# A minibinder for a DUF2284 domain-containing protein

The target, a DUF2284 domain-containing protein from Phascolarctobacterium: MRNDECVSGLENIISKNSFMSLIFIRNEDFVYEERVQLNCFYCSRYNTKWTCPPKIPPINYKKIISEYNNLYILKYERNFQKEDFDVVRNESTNAIHRTLLQMEKFLYINNNSLAISFIGGSCKLCKNGCGKERCNNPGMARIPLEATGVNVIKTLENIGIKVQFPIKDRFYRYGLIAW

The starting design, a 73-residue minibinder: MALERMKWHIALFLFREGAFNEEVLKKIERLESPEEALAFVERKKENGEFKNPYFDPEERYKGFMKALKKIAQ

Predicted structure:
Amino acid sequence: MRNDECVSGLENIISKNSFMSLIFIRNEDFVYEERVQLNCFYCSRYNTKWTCPPKIPPINYKKIISEYNNLYILKYERNFQKEDFDVVRNESTNAIHRTLLQMEKFLYINNNSLAISFIGGSCKLCKNGCGKERCNNPGMARIPLEATGVNVIKTLENIGIKVQFPIKDRFYRYGLIAW
Amino acid sequence: MALERMKWHIALFLFREGAFNEEVLKKIERLESPEEALAFVERKKENGEFKNPYFDPEERYKGFMKALKKIAQ
């Protein structure tokens, strides 16, 4: 399948979700920083989730991602009221995660067998948390983009997206789809 | 070079298919040739080790092996 047909298919997957958009990104736009991994070390989720360090494969994520020429940020963005923050945070995480799984499936059945994705925020597939001995959803669980060493904020700045922190009245969540 | 790239893709593929752990990682690290790497993944498929109920494992496996063979060249 041609790349323009793949992009059209991905756009169709998100077409009914007004909060979502796909944004082309190039390999040179990514900012990788060792201190991003340090931030993961201090995160309360370090060594508590099967999709977070140190439990993820110890491979060179920068080099893996650099093999791809078709790279898109999946953006979730919406207005929200402060009292809805936790609901919107959970909704955005789940929406990004499940949409990326649909995109991976579309891509691999259309001859893009190395298609990969990275989610925004930590995996929240299991409402009662991660399994103690193993992941309960190993085929659907995905690695957060931040866990690869990508500085997401600086990367987005390189493509002209300035994310306001602290979050006030506009919520942002980002994932990556590559093929 | 090809072997190292194959090892990275194998680890990531097995992780997403629910077939990755410390024992598997050690076996991946000990692979010494592209031919061994291909056989390793093929053996796991034959043994029914892919635990991904969301994606069709036959479809993903077939496509992954085709792509992995290209890396091996």

Let's begin with the site. The binder's first helix lies along a greasy stretch of the target that includes Pro57, Ile59 and Ile64, with the acidic Glu67 alongside. A binder loop reaches the target's Gly139, Met140, Lys105 and Tyr108, and the fourth helix meets the target's Tyr108, Ser113 and Leu114.

All structures and binding changes here are computed, and none has been confirmed by measurement. Each variant is made from the best design so far, the incumbent, and compared with it. Substitutions are always in the binder.

1. After Asn52→Leu/Phe55→Leu/Glu59→Asp, predicted affinity is lower. Leu52 cannot make asparagine's hydrogen bond to the backbone of target Gly139. Leu55 keeps target Lys105 but lets go of Leu101 and Tyr108, and the shorter Asp59 also leaves Tyr108. Any of these losses could matter.

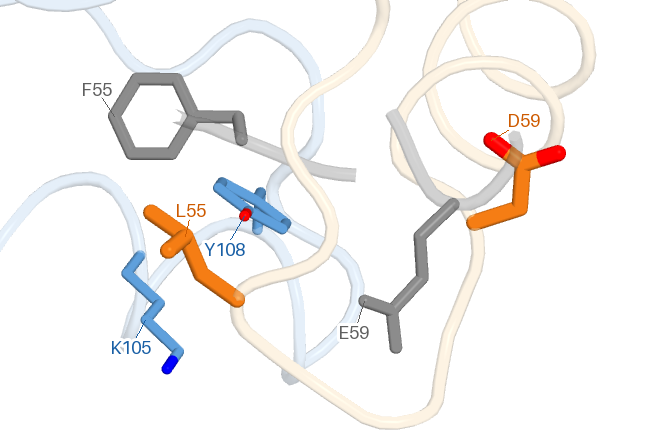
Phe55→Leu/Glu59→Asp near target Lys105 and Tyr108, with the old binder overlaid on the new pose, old side chains gray, new ones orange and target residues blue. Each close-up shows one of several predicted models, with close polar atoms joined by dashes; the description keeps to bonds found in a majority of the models.

2. For the Gly18→Gln/Tyr54→Ile/Ala67→Asp variant, predicted affinity falls sharply. Gln18 settles against target Pro138, Ile54 retains target Leu101 and Met140, and Asp67 adds hydrogen bonds to target Ser113. The contacts hardly explain the drop, though placing a charge against the target's nonpolar Leu114 may be costly.

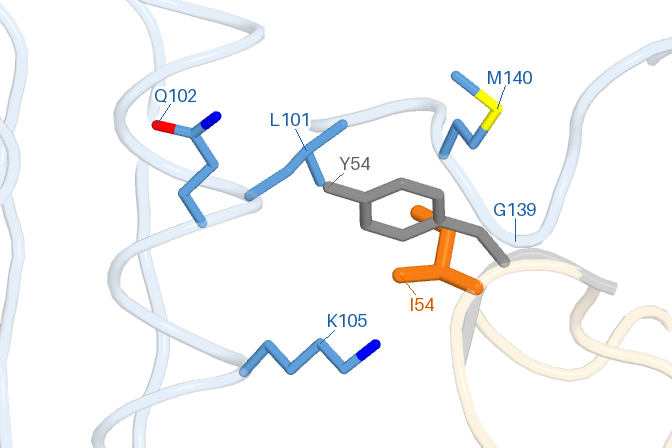
Tyr54→Ile beside target Leu101, Lys105 and Met140.

3. The Arg5→Tyr/Ala11→Trp/Asn52→Tyr form is predicted to perform far worse than the incumbent. Tyr5 gives up the salt bridge to target Glu67, and Tyr52 trades its hydrogen bond for contact with target Pro138 and Gly139. Trp11 presses against target Pro57 and Pro58, where alanine only grazed the surface. The binder shifts and its Phe15 loses most of its partners, which suggests crowding.

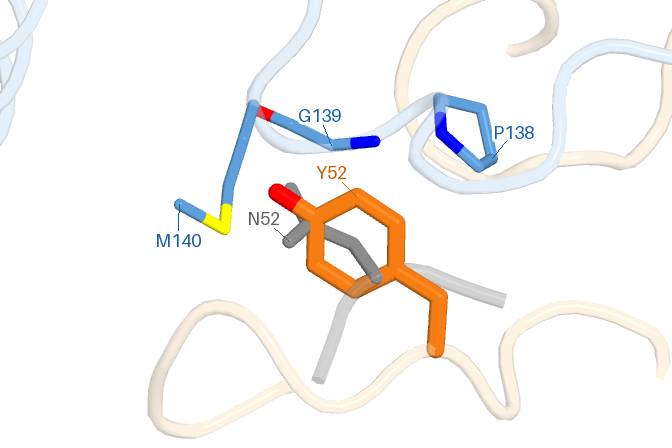
Asn52→Tyr beside target Pro138, Gly139 and Met140.

4. After Phe20→Tyr, predicted affinity is about the same. Either ring rests on target Pro57, so the hydroxyl seems to add little. The starting design remains the incumbent.

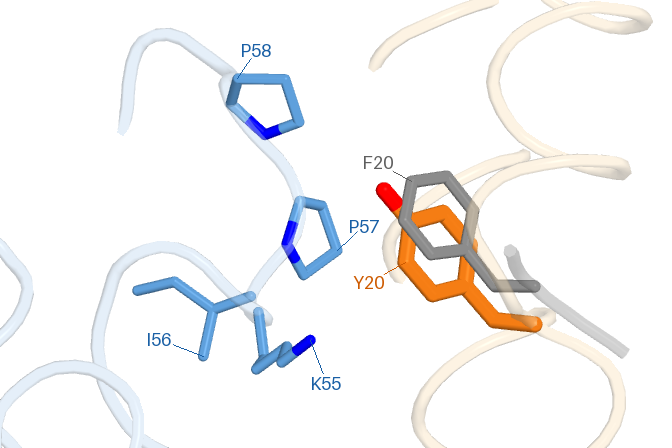
Phe20→Tyr beside target Pro57 and Pro58.

5. For Arg5→Asp/Phe15→Ala/Phe20→Tyr, modelled affinity falls steeply. Asp5 faces target Glu67, turning attraction into repulsion. Ala15 all but vacates the patch that phenylalanine covered, the target's Thr51, Ile56, Pro57 and Ile143. We just saw Tyr20 tolerated alone, so suspicion falls on the other two.

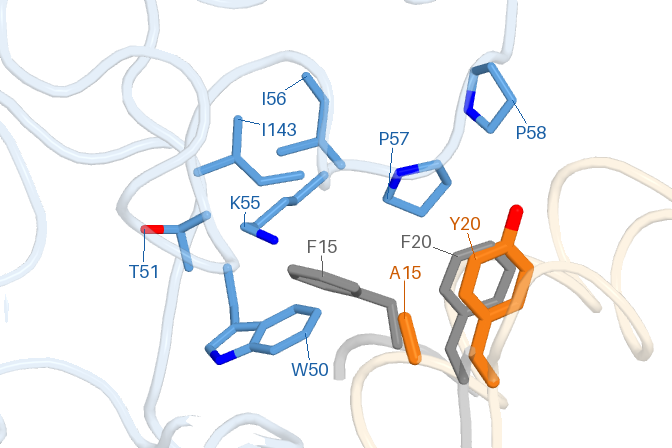
Phe15→Ala/Phe20→Tyr near target Thr51, Ile56, Pro57 and Ile143.

6. The Gly18→Lys/Phe55→Thr/Asp56→Leu form is expected to bind far worse than the incumbent. Lys18 brings a positive charge near target Arg134. Thr55 loses the ring's hold on target Leu101, Lys105 and Tyr108, and a backbone hydrogen bond from position 56 to Tyr108 disappears. Both repulsion and a loosened loop are plausible causes.

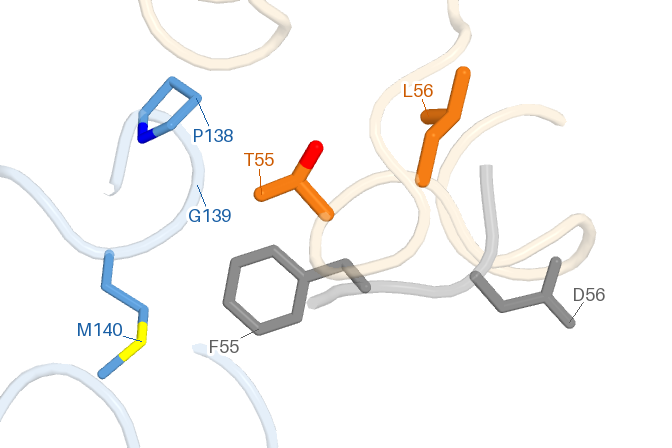
Phe55→Thr/Asp56→Leu, with the old binder overlaid on the new pose and target Pro138, Gly139 and Met140 drawn.

7. After Trp8→Arg/Tyr54→Phe/Gly63→Ala, predicted affinity is essentially unchanged. Arg8 keeps tryptophan's contacts with target Ile59, Lys63 and Ile64 and adds a salt bridge to Glu67, though it sits near Lys63's positive charge. Phe54 exchanges target Met140 for Lys105, and Ala63 touches target Tyr108. Gains and losses may be cancelling.

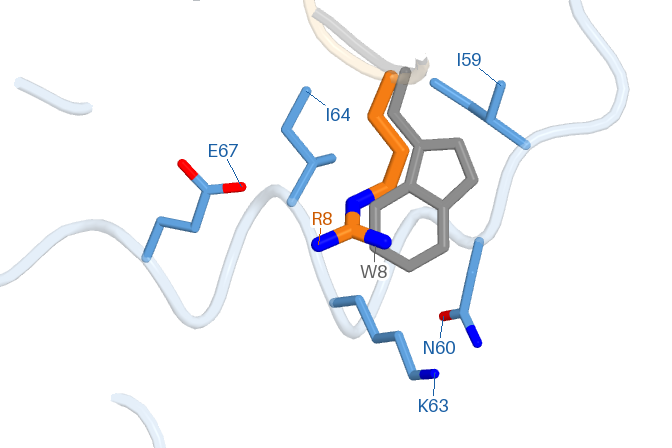
Trp8→Arg among target Ile59, Lys63, Ile64 and Glu67.

8. For Phe15→Thr, predicted affinity stays level. Threonine keeps only target Pro57, giving up Thr51, Ile56 and Ile143. So the big ring appears dispensable, which points toward Asp5 in variant 5, although alanine was never tested alone.

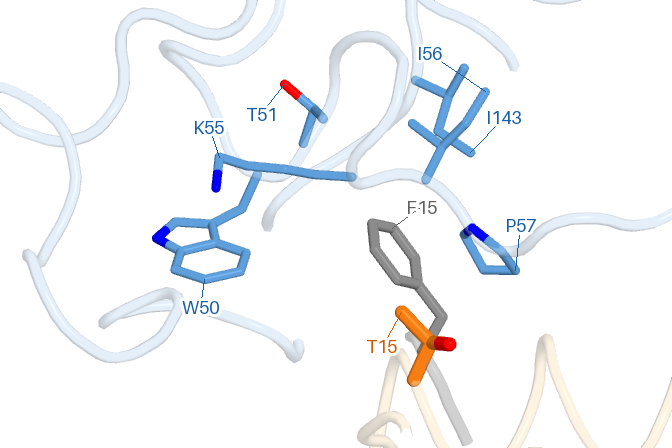
Phe15→Thr near target Thr51, Ile56, Pro57 and Ile143.

9. The His9→Ala/Leu12→Phe/Phe20→Leu form performs far worse than the incumbent in the prediction. Ala9 loses histidine's hydrogen bond to target Glu67 and its contact with Ile64 and Leu114. Phe12 swaps target Ile64 for Ile116, while Leu20 still meets target Pro57. Emptying position 9 is a likely cause, but it isn't isolated.

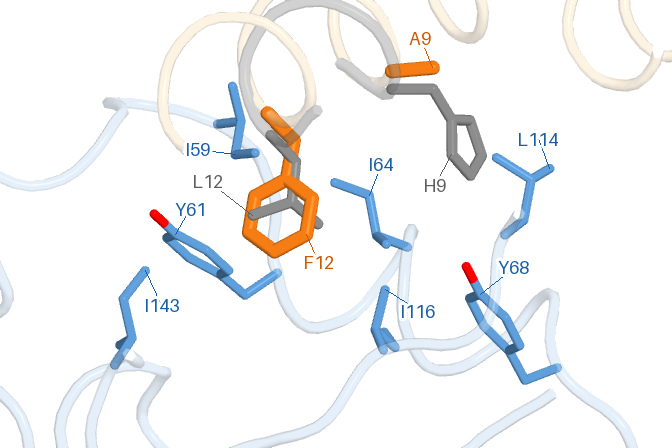
His9→Ala/Leu12→Phe near target Ile59, Ile64, Leu114 and Ile116.

10. After Trp8→Arg alone, predicted affinity is higher. As before, arginine runs along target Ile59, Lys63 and Ile64 and pairs with Glu67. Its hydrocarbon stem presumably does much of tryptophan's job, while the salt bridge outweighs repulsion from Lys63. Its companions in variant 7 apparently masked the benefit. This design becomes the incumbent.

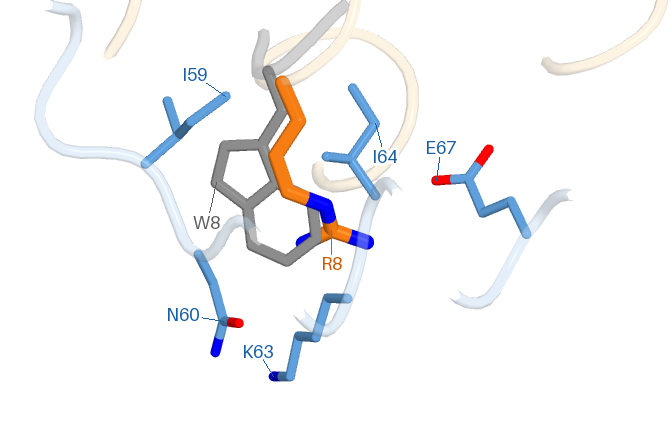
Trp8→Arg among target Ile59, Asn60, Lys63, Ile64 and Glu67.

11. For Arg5→Lys/Phe15→Leu/Tyr54→Glu, predicted affinity holds level. Lys5 touches target Glu67 without a salt bridge, Leu15 keeps only target Pro57, and Glu54 still lies against target Met140. With the binder's Arg8 also serving Glu67, a positive charge nearby may suffice at position 5.

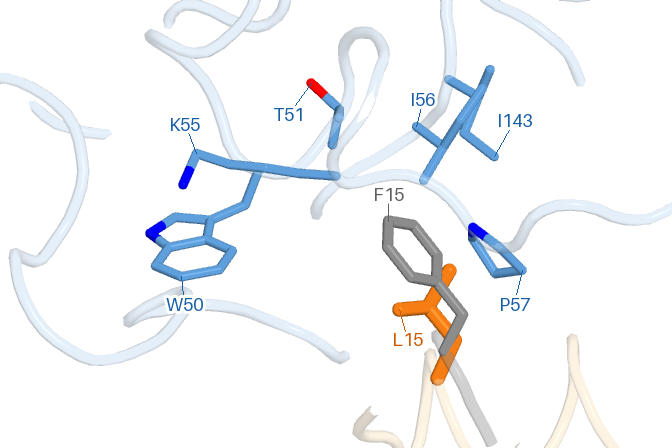
Phe15→Leu near target Thr51, Ile56, Pro57 and Ile143.

12. The Arg5→Tyr/Gly63→Leu/Phe64→Tyr form is predicted to do worse than the incumbent. Position 5 loses its salt bridge to target Glu67, and the binder's His9 disengages from that residue too. Leu63 gains contact with target Tyr108, while Tyr64 keeps target Leu114 but loses a backbone hydrogen bond to Tyr108. Weaker pairing with Glu67 may contribute, as may the added bulk.

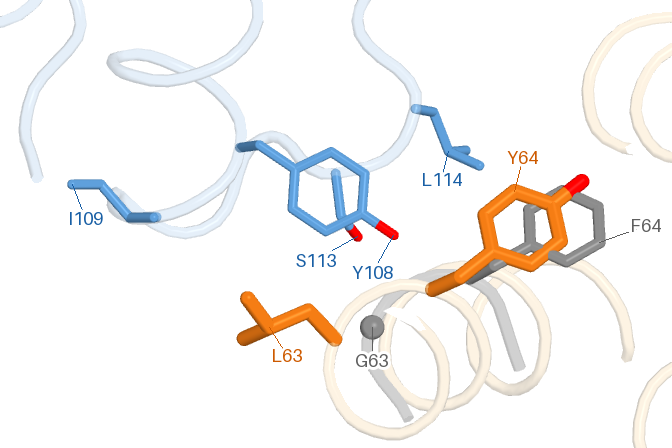
Gly63→Leu/Phe64→Tyr near target Tyr108, Ser113 and Leu114.

13. After Phe20→Tyr/Leu25→Phe/Pro53→Glu, predicted affinity is higher. Phe25 extends leucine's contact with target Pro58 to Ile59. Tyr20 keeps target Pro57 but leaves Pro58, position 53 makes no lasting contact before or after, and the binder's Leu12 slips off target Ile59 and Ile64. The larger ring at 25 is an appealing explanation, but it was never tested alone. All three substitutions carry forward in the new incumbent.

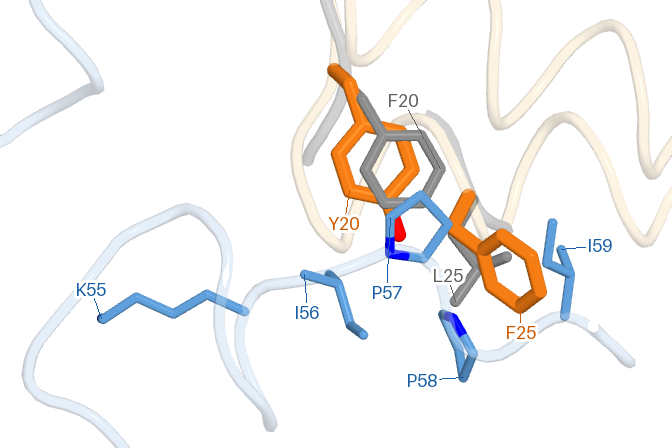
Phe20→Tyr/Leu25→Phe beside target Pro57, Pro58 and Ile59.

14. For Arg16→Glu, modelled affinity stays about level. Glutamate turns a repulsion with target Arg142 into a salt bridge, and the backbone hydrogen bond to target Gly139 survives. But it also approaches target Glu104, so one repulsion may simply replace another. Arg16 stays.

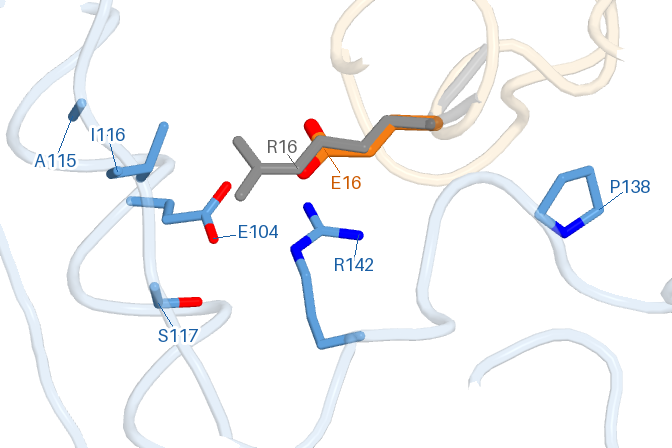
Arg16→Glu near target Glu104 and Arg142.

15. The Lys51→Ile form is predicted to perform on a par with the incumbent. Isoleucine rests against target Pro138, which lysine only brushed. That small gain seems too peripheral to matter, and it is not kept.

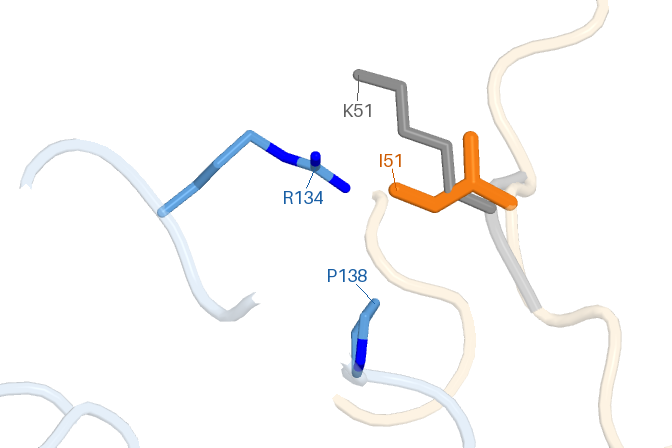
Lys51→Ile near target Arg134 and Pro138.

The best design overall is variant 13, carrying Trp8→Arg/Phe20→Tyr/Leu25→Phe/Pro53→Glu. Its interface is confidently modelled, and it is predicted to bind better than the starting design.

Its sequence: MALERMKRHIALFLFREGAYNEEVFKKIERLESPEEALAFVERKKENGEFKNEYFDPEERYKGFMKALKKIAQ

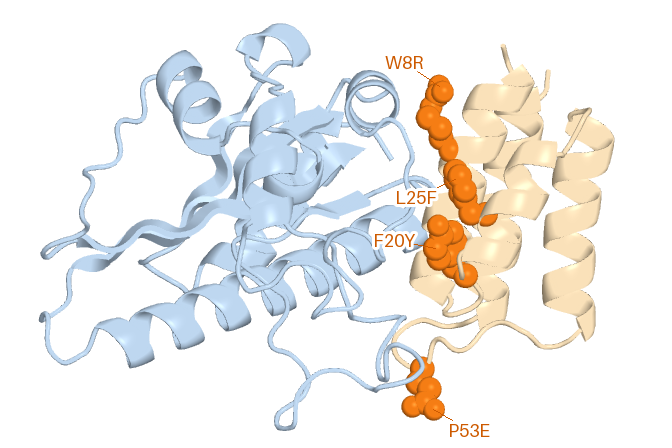
The final complex, with the target pale blue, the binder pale orange and side chains that differ from the start as orange spheres.

So what does this target want? The predictions favor positive and hydrogen-bonding side chains around its Glu67: arginine at binder position 8, the one improvement shown in isolation, arginine or lysine at 5, and histidine at 9. They favor nonpolar cover over the target's Pro57, Pro58 and Ile59, with rings at binder positions 20 and 25, while position 15 tolerates smaller residues. On the other side, they favor keeping the binder's Phe55 against target Lys105 and Tyr108, its Asn52 by target Gly139, and its Phe64 and Ala67 against target Leu114.

The warnings come from combined substitutions, so they are tentative. The predictions disfavor aspartate or tyrosine at binder position 5, smaller side chains at 9 or 55, a large ring at 11, lysine at 18 and aspartate at 67. Extra contacts alone are a poor guide, since several variants gain them with no predicted benefit.